# Changes to a minibinder against an Acidithiobacillus Roadblock/LAMTOR2 protein

The target is a Roadblock/LAMTOR2 domain-containing protein from Acidithiobacillus.

Target sequence: MRTKKMQSILAELNDGSADIDASAIISTEGLMLASAISGEVSEDRAGAVMASISSLADRAMREFKLGNLEQLVMKGRNGYALMIQAGEYAALIVIGYGDGPEWSLALLRSIPAAGAISDLLTPGFGWSMEGPVGIPQGSI

Starting binder: MITARISRSEAIALLRELARQSSVPAGMENTVLDFRDADGRLLRRARPKGAGPRPSIINVIVEPD

Backbone model:
């Protein structure tokens, strides 16, 4: 069942980063498809707030002809909120807390989670793994 | 430019997972991940198969474990 798989993806993301307090998947219409909350964040309120932000951001991107929204980052003194489009119909939301979490690290760690969600919802074409010309590195 | 620093073990796990996935999330379809050592030498690049000629780049600095 897709909901159970989505919940597992969010749980694994949260387990991998101590800074992440909440993660969720919302539809383009603002419906909460899944969530993983470890604090006292209200699921419905977080989903509604982030859906409104996403809608306004989409309008801004159209108004200024900036193309499709890719990611949205809100960095505050005490944490961050990230939104990554996971497919045509869904976005991954990640909320982290702490005095010095690096939002860029949280974004990087969220990419495979967003990709797993994308695989469930919008199968397509994946990543090409490329090395430097003539110098493959065995370390990764 | 976005930069993140991760351990070698995490970089390997991340690249393995991306290679296993069958799609790129819509928010990353024009974003390349450049994995570099501390000296800036490119170790590996993860590129979406549909990325255009001028993708955004996330620089991932790979640190020893």
């Amino acid at each position: 069942m897709r909901t159970k798989k989505m919940q597992s993806i969010l749980a694994e993301l949260n387990d991998g980063s101590a800074d992440i307090d909440a993660s969720a998947i919302i539809s383009t219409e603002g419906l909460m498809l899944a969530s993983a909350i470890s604090g006292e964040v209200s699921e419905d309120r977080a989903g509604a707030v982030m859906a409104s932000i996403s809608s306004l951001a989409d309008r801004a991107m159209r108004e200024f002809k900036l193309g499709n929204l890719e990611q949205l980052v809100m960095k505050g003194r005490n944490g961050y909120a990230l939104m990554i489009q996971a497919g045509e119909y869904a976005a991954l939301i990640v909320i982290g807390y702490g005095d010095g979490p690096e939002w860029s690290l949280a974004l990087l760690r969220s990419i495979p989670a967003a990709g797993a969600i994308s695989d469930l919802l919008t199968p397509g074409f994946g990543w090409s793994m490329e090395g430097p010309v003539g110098i493959p590195q065995g370390s990764i | 430019m976005i930069t993140a620093r991760i351990s070698r073990s995490e970089a390997i796990a991340l690249l393995r997972e991306l290679a296993r996935q069958s799609s790129v999330p819509a928010g990353m379809e024009n974003t390349v991940l450049d994995f570099r050592d501390a000296d800036g030498r490119l170790l590996r690049r993860a590129r979406p198969k549909g990325a255009g000629p001028r993708p955004s780049i996330i620089n991932v600095i790979v640190e020893p474990d």

All structures and outcomes here are computed predictions, untested by experiment.

## 1. Lysine in place of Ser22

With lysine in place of the binder's loop residue Ser22, predicted binding was essentially unchanged. Serine had hydrogen-bonded to the target's Asp119 through both side chain and backbone. Lysine kept only the backbone bond but added another to target Gly126, perhaps an even trade. The starting design remained the parent.

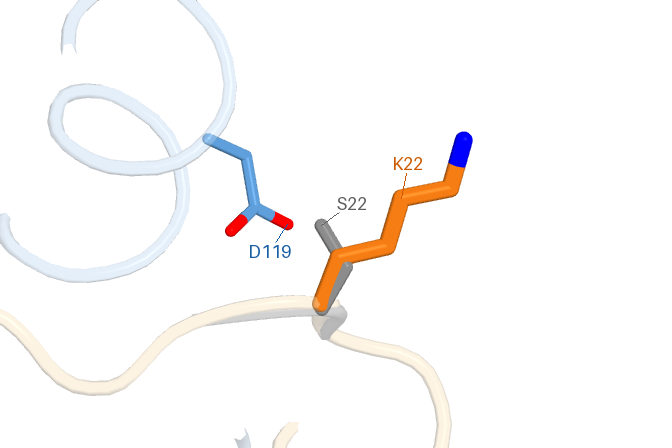
Lysine in place of Ser22 near Asp119, with the old side chain gray, the new one orange and target residues blue. Here and below, any dashes link polar atoms that lie close in one sampled model; the text goes by what most predictions agree on, which may be fewer bonds.

## 2. Methionine in place of Leu14

The design with methionine in place of Leu14, in the binder's helix, was predicted to bind better. Both side chains packed against target Leu108 and Pro112, and other contacts shifted in both directions. Flexible methionine may fit this hydrophobic patch more comfortably, though the contacts do not establish that. This became the parent.

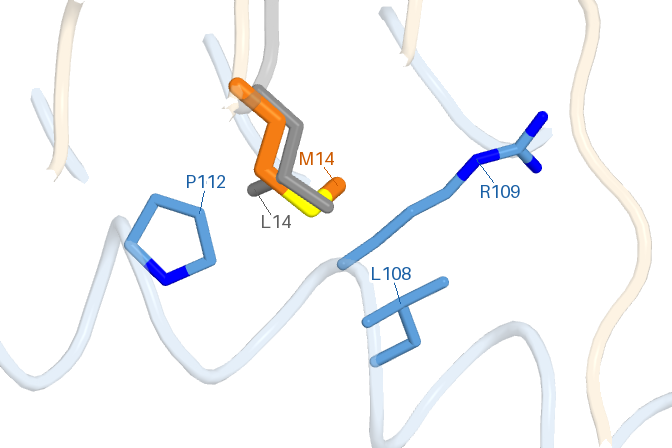
Methionine in place of Leu14, with target Leu108, Arg109 and Pro112.

## 3. Aspartate in place of Ser23

Aspartate in place of the binder's Ser23 made predicted binding much weaker, and no reliable pose emerged. This loop serine had hydrogen-bonded to target Ser118 and Asp119 while resting against Gly124. Aspartate cannot donate a side-chain hydrogen bond and would probably repel Asp119. Ser23 stayed.

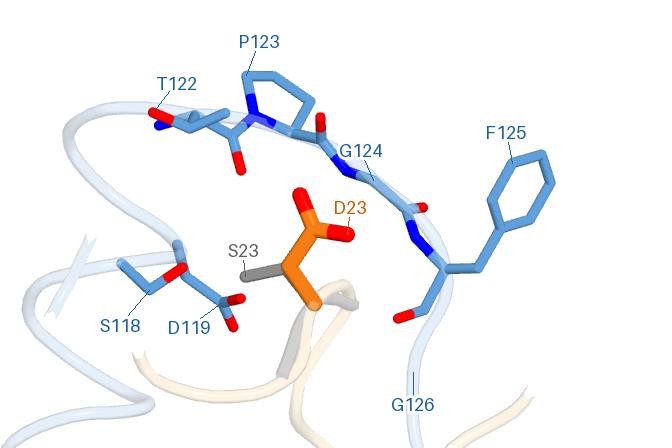
Aspartate in place of Ser23, overlaid on the parent's pose, with target Ser118, Asp119 and Thr122 through Gly126.

## 4. Threonine in place of Val24

With threonine in place of the binder's Val24, predicted binding deteriorated sharply. This loop valine had packed against target Gly126 and Trp127 and formed a backbone hydrogen bond with Phe125. Threonine still touched Trp127, but bonded to the Gly126 backbone instead, and binder Ala26 lost its backbone bond to target Gln85. The hydroxyl may have pulled the loop out of position, so valine was kept.

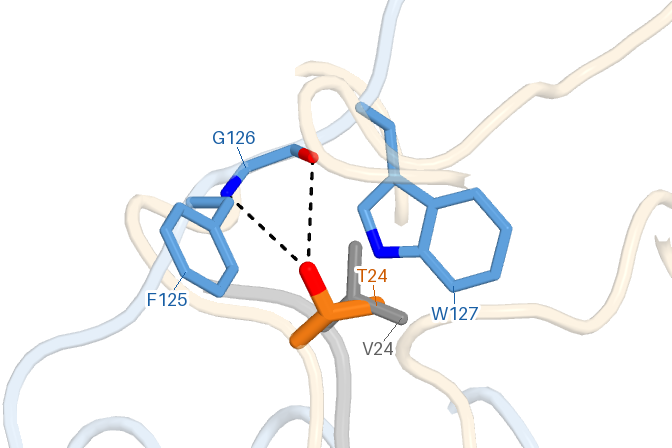
Threonine in place of Val24, with target Phe125, Gly126 and Trp127.

## 5. Valine in place of Leu18

The design with valine in place of the binder's Leu18 was expected to bind far worse. From the helix, leucine had bridged target Pro112 and Trp127. Valine touched Trp127 and Met129 but no longer Pro112, and binder Leu33 lost target Leu108. Shorter and less suited to helices, valine probably filled this space poorly and was dropped.

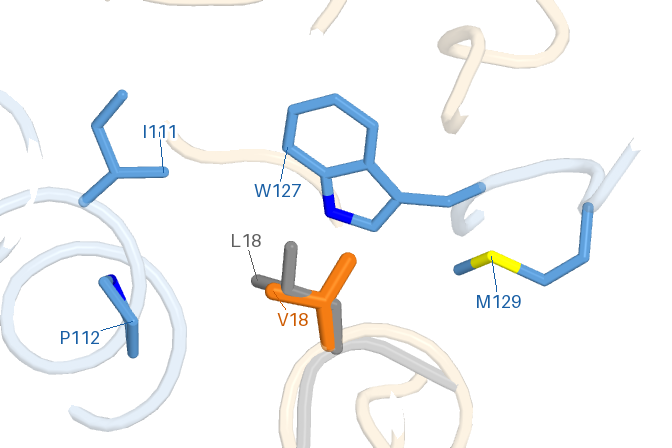
Valine in place of Leu18, with target Ile111, Pro112, Trp127 and Met129.

## 6. Lysine in place of Ser22, with Met14 present

Lysine in place of the binder's Ser22 made predicted binding stronger on this parent. It again gave up serine's side-chain bond to target Asp119 and kept the backbone bond. A positive charge near that aspartate may help, but no salt bridge appeared, and the contacts do not explain the difference from design 1. Lys22 was carried forward.

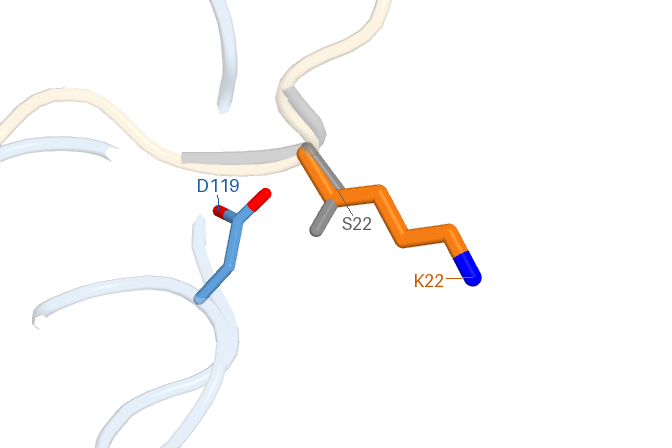
Lysine in place of Ser22 in the Met14 binder, with target Asp119.

## 7. Arginine in place of Gly50

With arginine in place of the binder's Gly50, predicted binding improved. This loop glycine had made no consistent contact, whereas arginine lay against target Phe125. Its long, flexible chain and positive tip may suit the aromatic ring. The new parent carried Met14, Lys22 and Arg50.

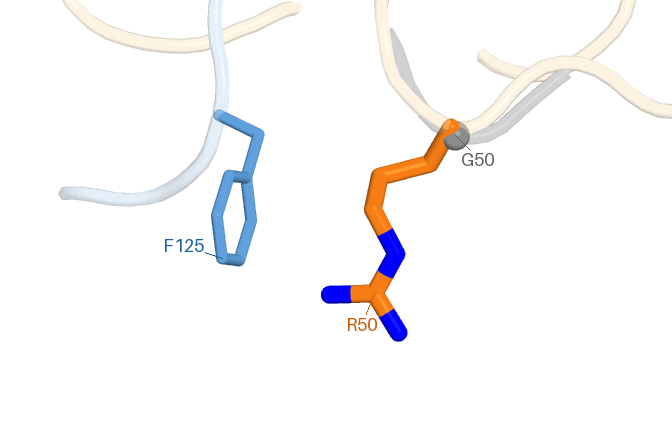
Arginine in place of Gly50, with target Phe125.

## 8. Methionine in place of Arg44

The design with methionine in place of Arg44, in the binder's third strand, was predicted to bind about equally well. Arginine had packed against target Met129, Glu130, Gln137 and Ile140, and methionine kept all but Ile140 while adding Gly131. A long chain able to pack therefore seemed more important than charge. The parent stayed unchanged.

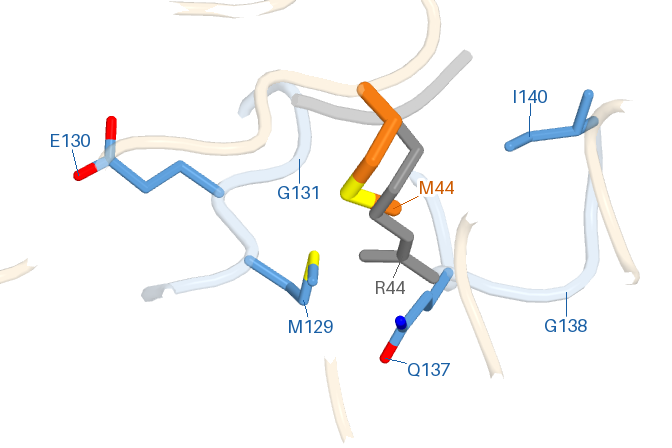
Methionine in place of Arg44, with target Met129, Glu130, Gly131, Gln137, Gly138 and Ile140.

## 9. Alanine in place of Arg47

Alanine in place of Arg47, on the same binder strand, made predicted binding much weaker. The backbone bond with target Ser128 survived, but the side-chain contact with Glu130 vanished. Arginine's reach and positive charge probably both suited that acidic neighbor, and it was retained.

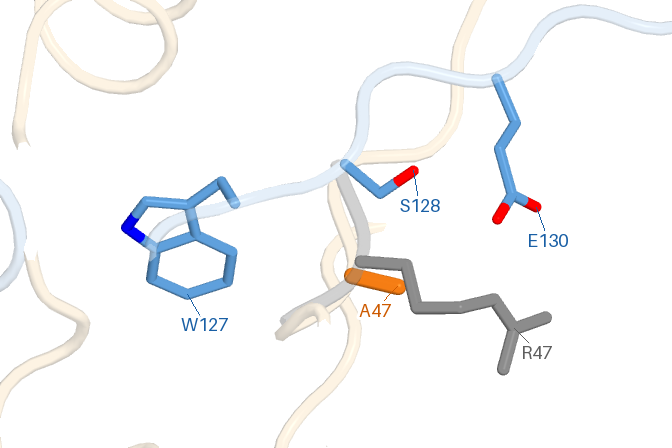
Alanine in place of Arg47, with target Trp127, Ser128 and Glu130.

## 10. Serine in place of Ala46

With serine in place of the binder's Ala46, predicted binding fell steeply. Both residues packed against target Trp127 and Met129, but serine's hydroxyl found no hydrogen-bond partner on the target. Burying it against those hydrophobic side chains was probably costly. Nearby, binder Arg44 also lost target Glu130. Alanine stayed.

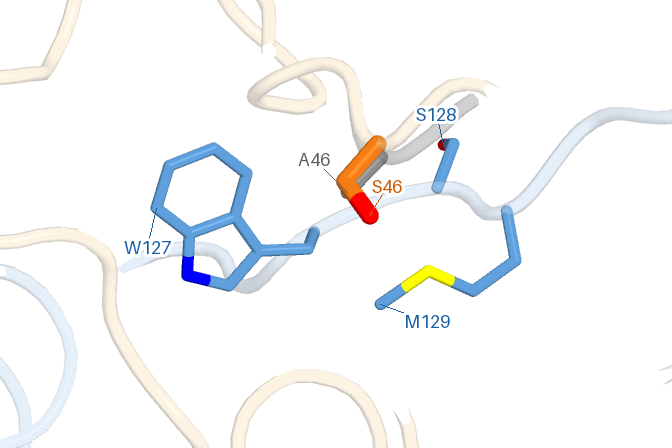
Serine in place of Ala46, with target Trp127, Ser128 and Met129.

## 11. Glutamate in place of Arg44

The design with glutamate in place of the binder's Arg44 was expected to bind worse. Arginine's broad packing gave way to a hydrogen bond with the backbone of target Glu130. That apparently did not repay the lost contact, and neighboring negative charges may have added to the cost. The change was dropped.

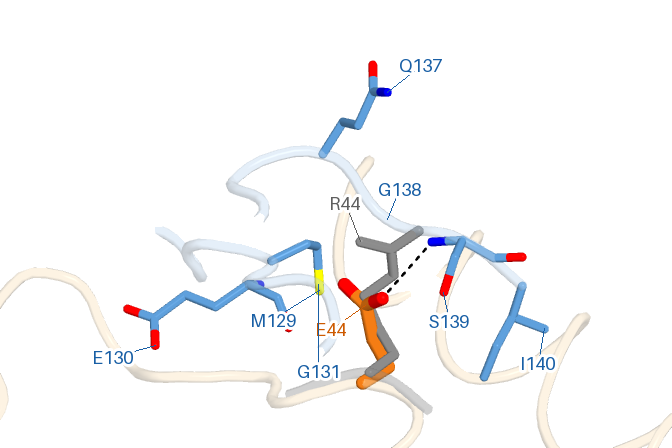
Glutamate in place of Arg44, with target Met129 through Gly131 and Gln137 through Ile140.

## 12. Leucine in place of Ala4

Leucine in place of Ala4, in the binder's first strand, made predicted binding far weaker. Alanine had nestled against target Leu105 and Leu108. Leucine touched Ser104 instead, and binder Thr3 lost its backbone hydrogen bond to that serine. The extra bulk probably pushed the strand off the target helix, so alanine remained.

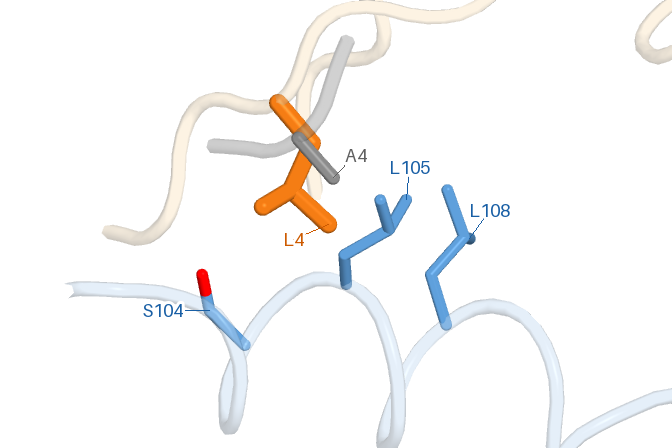
Leucine in place of Ala4, with target Ser104, Leu105 and Leu108.

## 13. Asparagine in place of Arg44

With asparagine in place of the binder's Arg44, predicted binding deteriorated. It bonded to the backbone of target Glu130 and touched Gly131, but lost the packing on Met129, Gln137 and Ile140. Since asparagine is neutral, lost packing offered a better common explanation than charge for this design and the glutamate one. Arginine stayed.

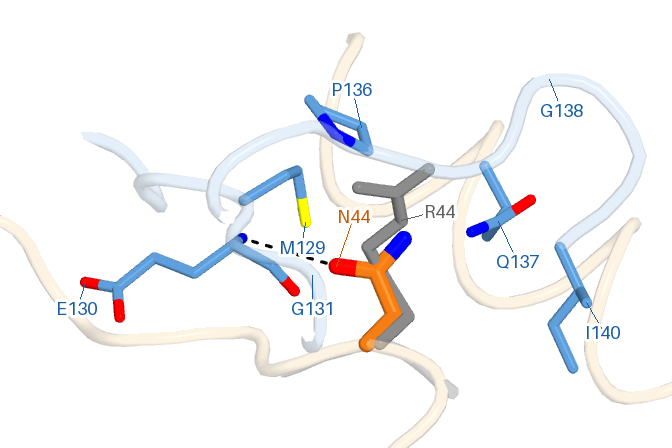
Asparagine in place of Arg44, with target Met129 through Gly131, Pro136 through Gly138, and Ile140.

## 14. Alanine in place of Val24

The design with alanine in place of the binder's Val24 was predicted to bind much worse. Alanine touched target Phe125 and Trp127 but lacked valine's backbone bond to Phe125. Binder Ser23 lost its bond to target Ser118, and Ala26 its bond to Gln85. New bonds from binder residues 22 and 23 suggested that the loop had resettled around the smaller side chain. Valine was kept.

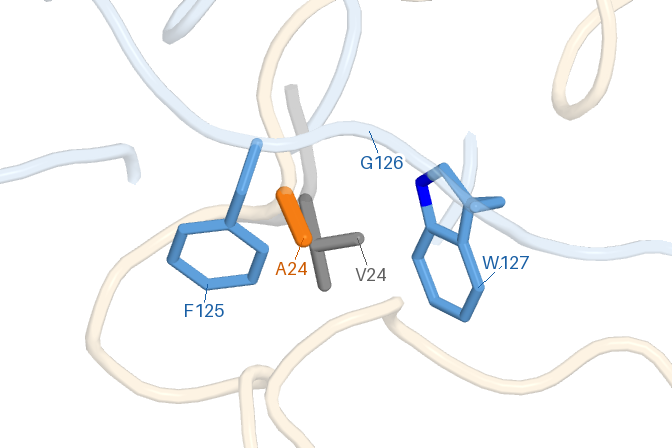
Alanine in place of Val24, with target Phe125, Gly126 and Trp127.

## 15. Leucine in place of Lys22

Leucine in place of the binder's Lys22 made predicted binding far weaker. It kept the backbone bond to target Asp119 but lost the one the parent made with Gly124. Leucine also packed against Asp119, a carboxylate that probably prefers a polar neighbor such as serine or lysine. Lys22 remained.

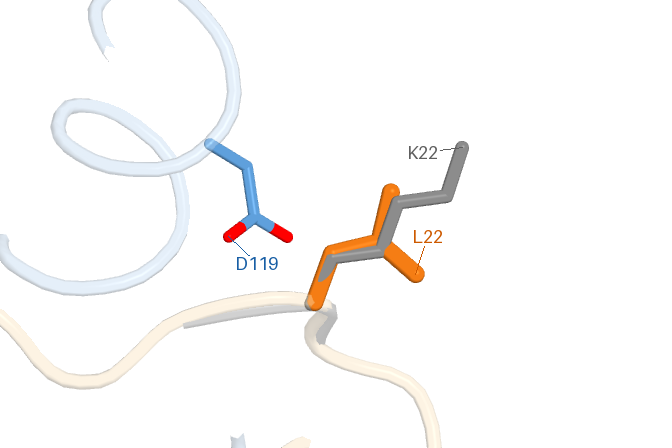
Leucine in place of Lys22, with target Asp119.

## 16. Tyrosine in place of Val24

With tyrosine in place of the binder's Val24, predicted binding dropped sharply. The ring packed against target Phe125, Gly126 and Trp127, but the backbone bonded to Ser118 rather than Phe125. Further along, binder Pro25, Ala26 and Gly27 lost contacts with target Ala86, Gln85 and Gln71, respectively. Like threonine and alanine, tyrosine seemed to unseat the loop and was not kept.

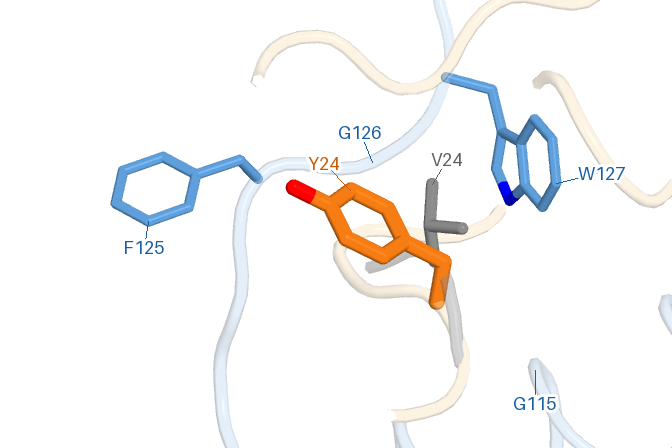
Tyrosine in place of Val24, with target Gly115, Phe125, Gly126 and Trp127.

## 17. Histidine in place of Arg50

The design with histidine in place of the binder's Arg50 was expected to bind far worse. Where arginine had rested against target Phe125, histidine only grazed it. Shorter and mostly uncharged, it probably could not reproduce arginine's interaction with the ring. The parent stood.

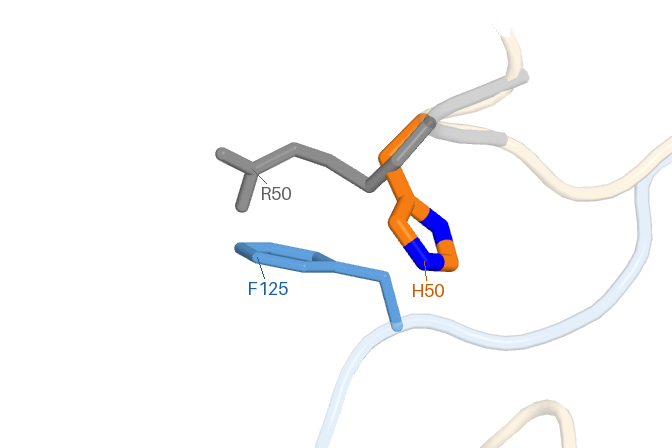
Histidine in place of Arg50, with target Phe125.

## 18. Tryptophan in place of Arg50

Tryptophan in place of the binder's Arg50 made predicted binding much weaker. It still packed against target Phe125, so contact alone did not explain arginine's advantage; charge or flexibility may have. Among scattered gains and losses elsewhere, binder Leu33 lost target Trp127. Arginine was retained.

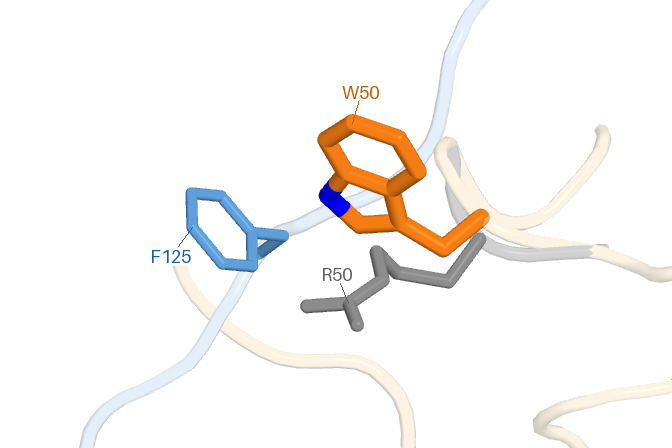
Tryptophan in place of Arg50, with target Phe125.

## The final design

Design 7, carrying Met14, Lys22 and Arg50, was the best overall. It was predicted to bind far better than the starting design, with a confidently modelled interface.

Final binder: MITARISRSEAIAMLRELARQKSVPAGMENTVLDFRDADGRLLRRARPKRAGPRPSIINVIVEPD

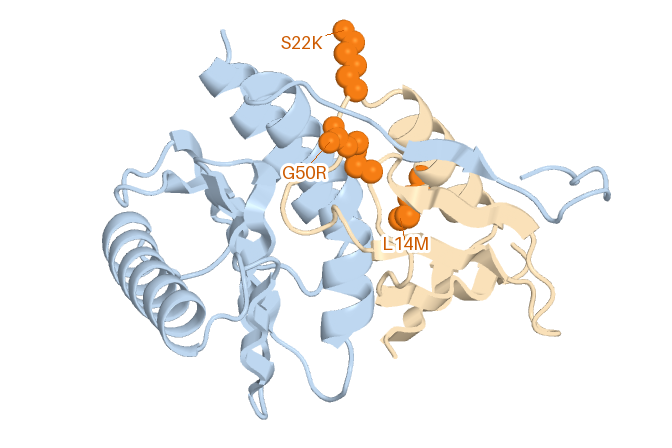
The final complex, with the target pale blue, the binder pale orange and side chains that differ from the start as orange spheres.

## What this target wants from a binder

The predictions favor closely fitted hydrophobic side chains over the target's Leu108, Pro112, Trp127 and Met129: methionine at binder position 14, leucine at 18, and alanine at 4 and 46. Extra bulk at 4, a shorter chain at 18 and a hydroxyl at 46 were all strongly disfavored.

The binder loop from 21 to 28 carries many of the modelled hydrogen bonds. Beside target Asp119, it favors a polar residue, preferably lysine, at 22 and serine at 23; leucine at 22 and aspartate at 23 are best avoided. Position 24 favors valine, since the smaller, larger and more polar replacements all broke the loop's backbone bonds to target Phe125 and Gln85.

Along the binder strand that pairs with target Ser128 and Glu130, the predictions favor a long side chain at 44, arginine or methionine rather than glutamate or asparagine, and arginine at 47 beside Glu130. Just beyond, binder position 50 favors arginine against target Phe125, where neither histidine nor tryptophan could substitute.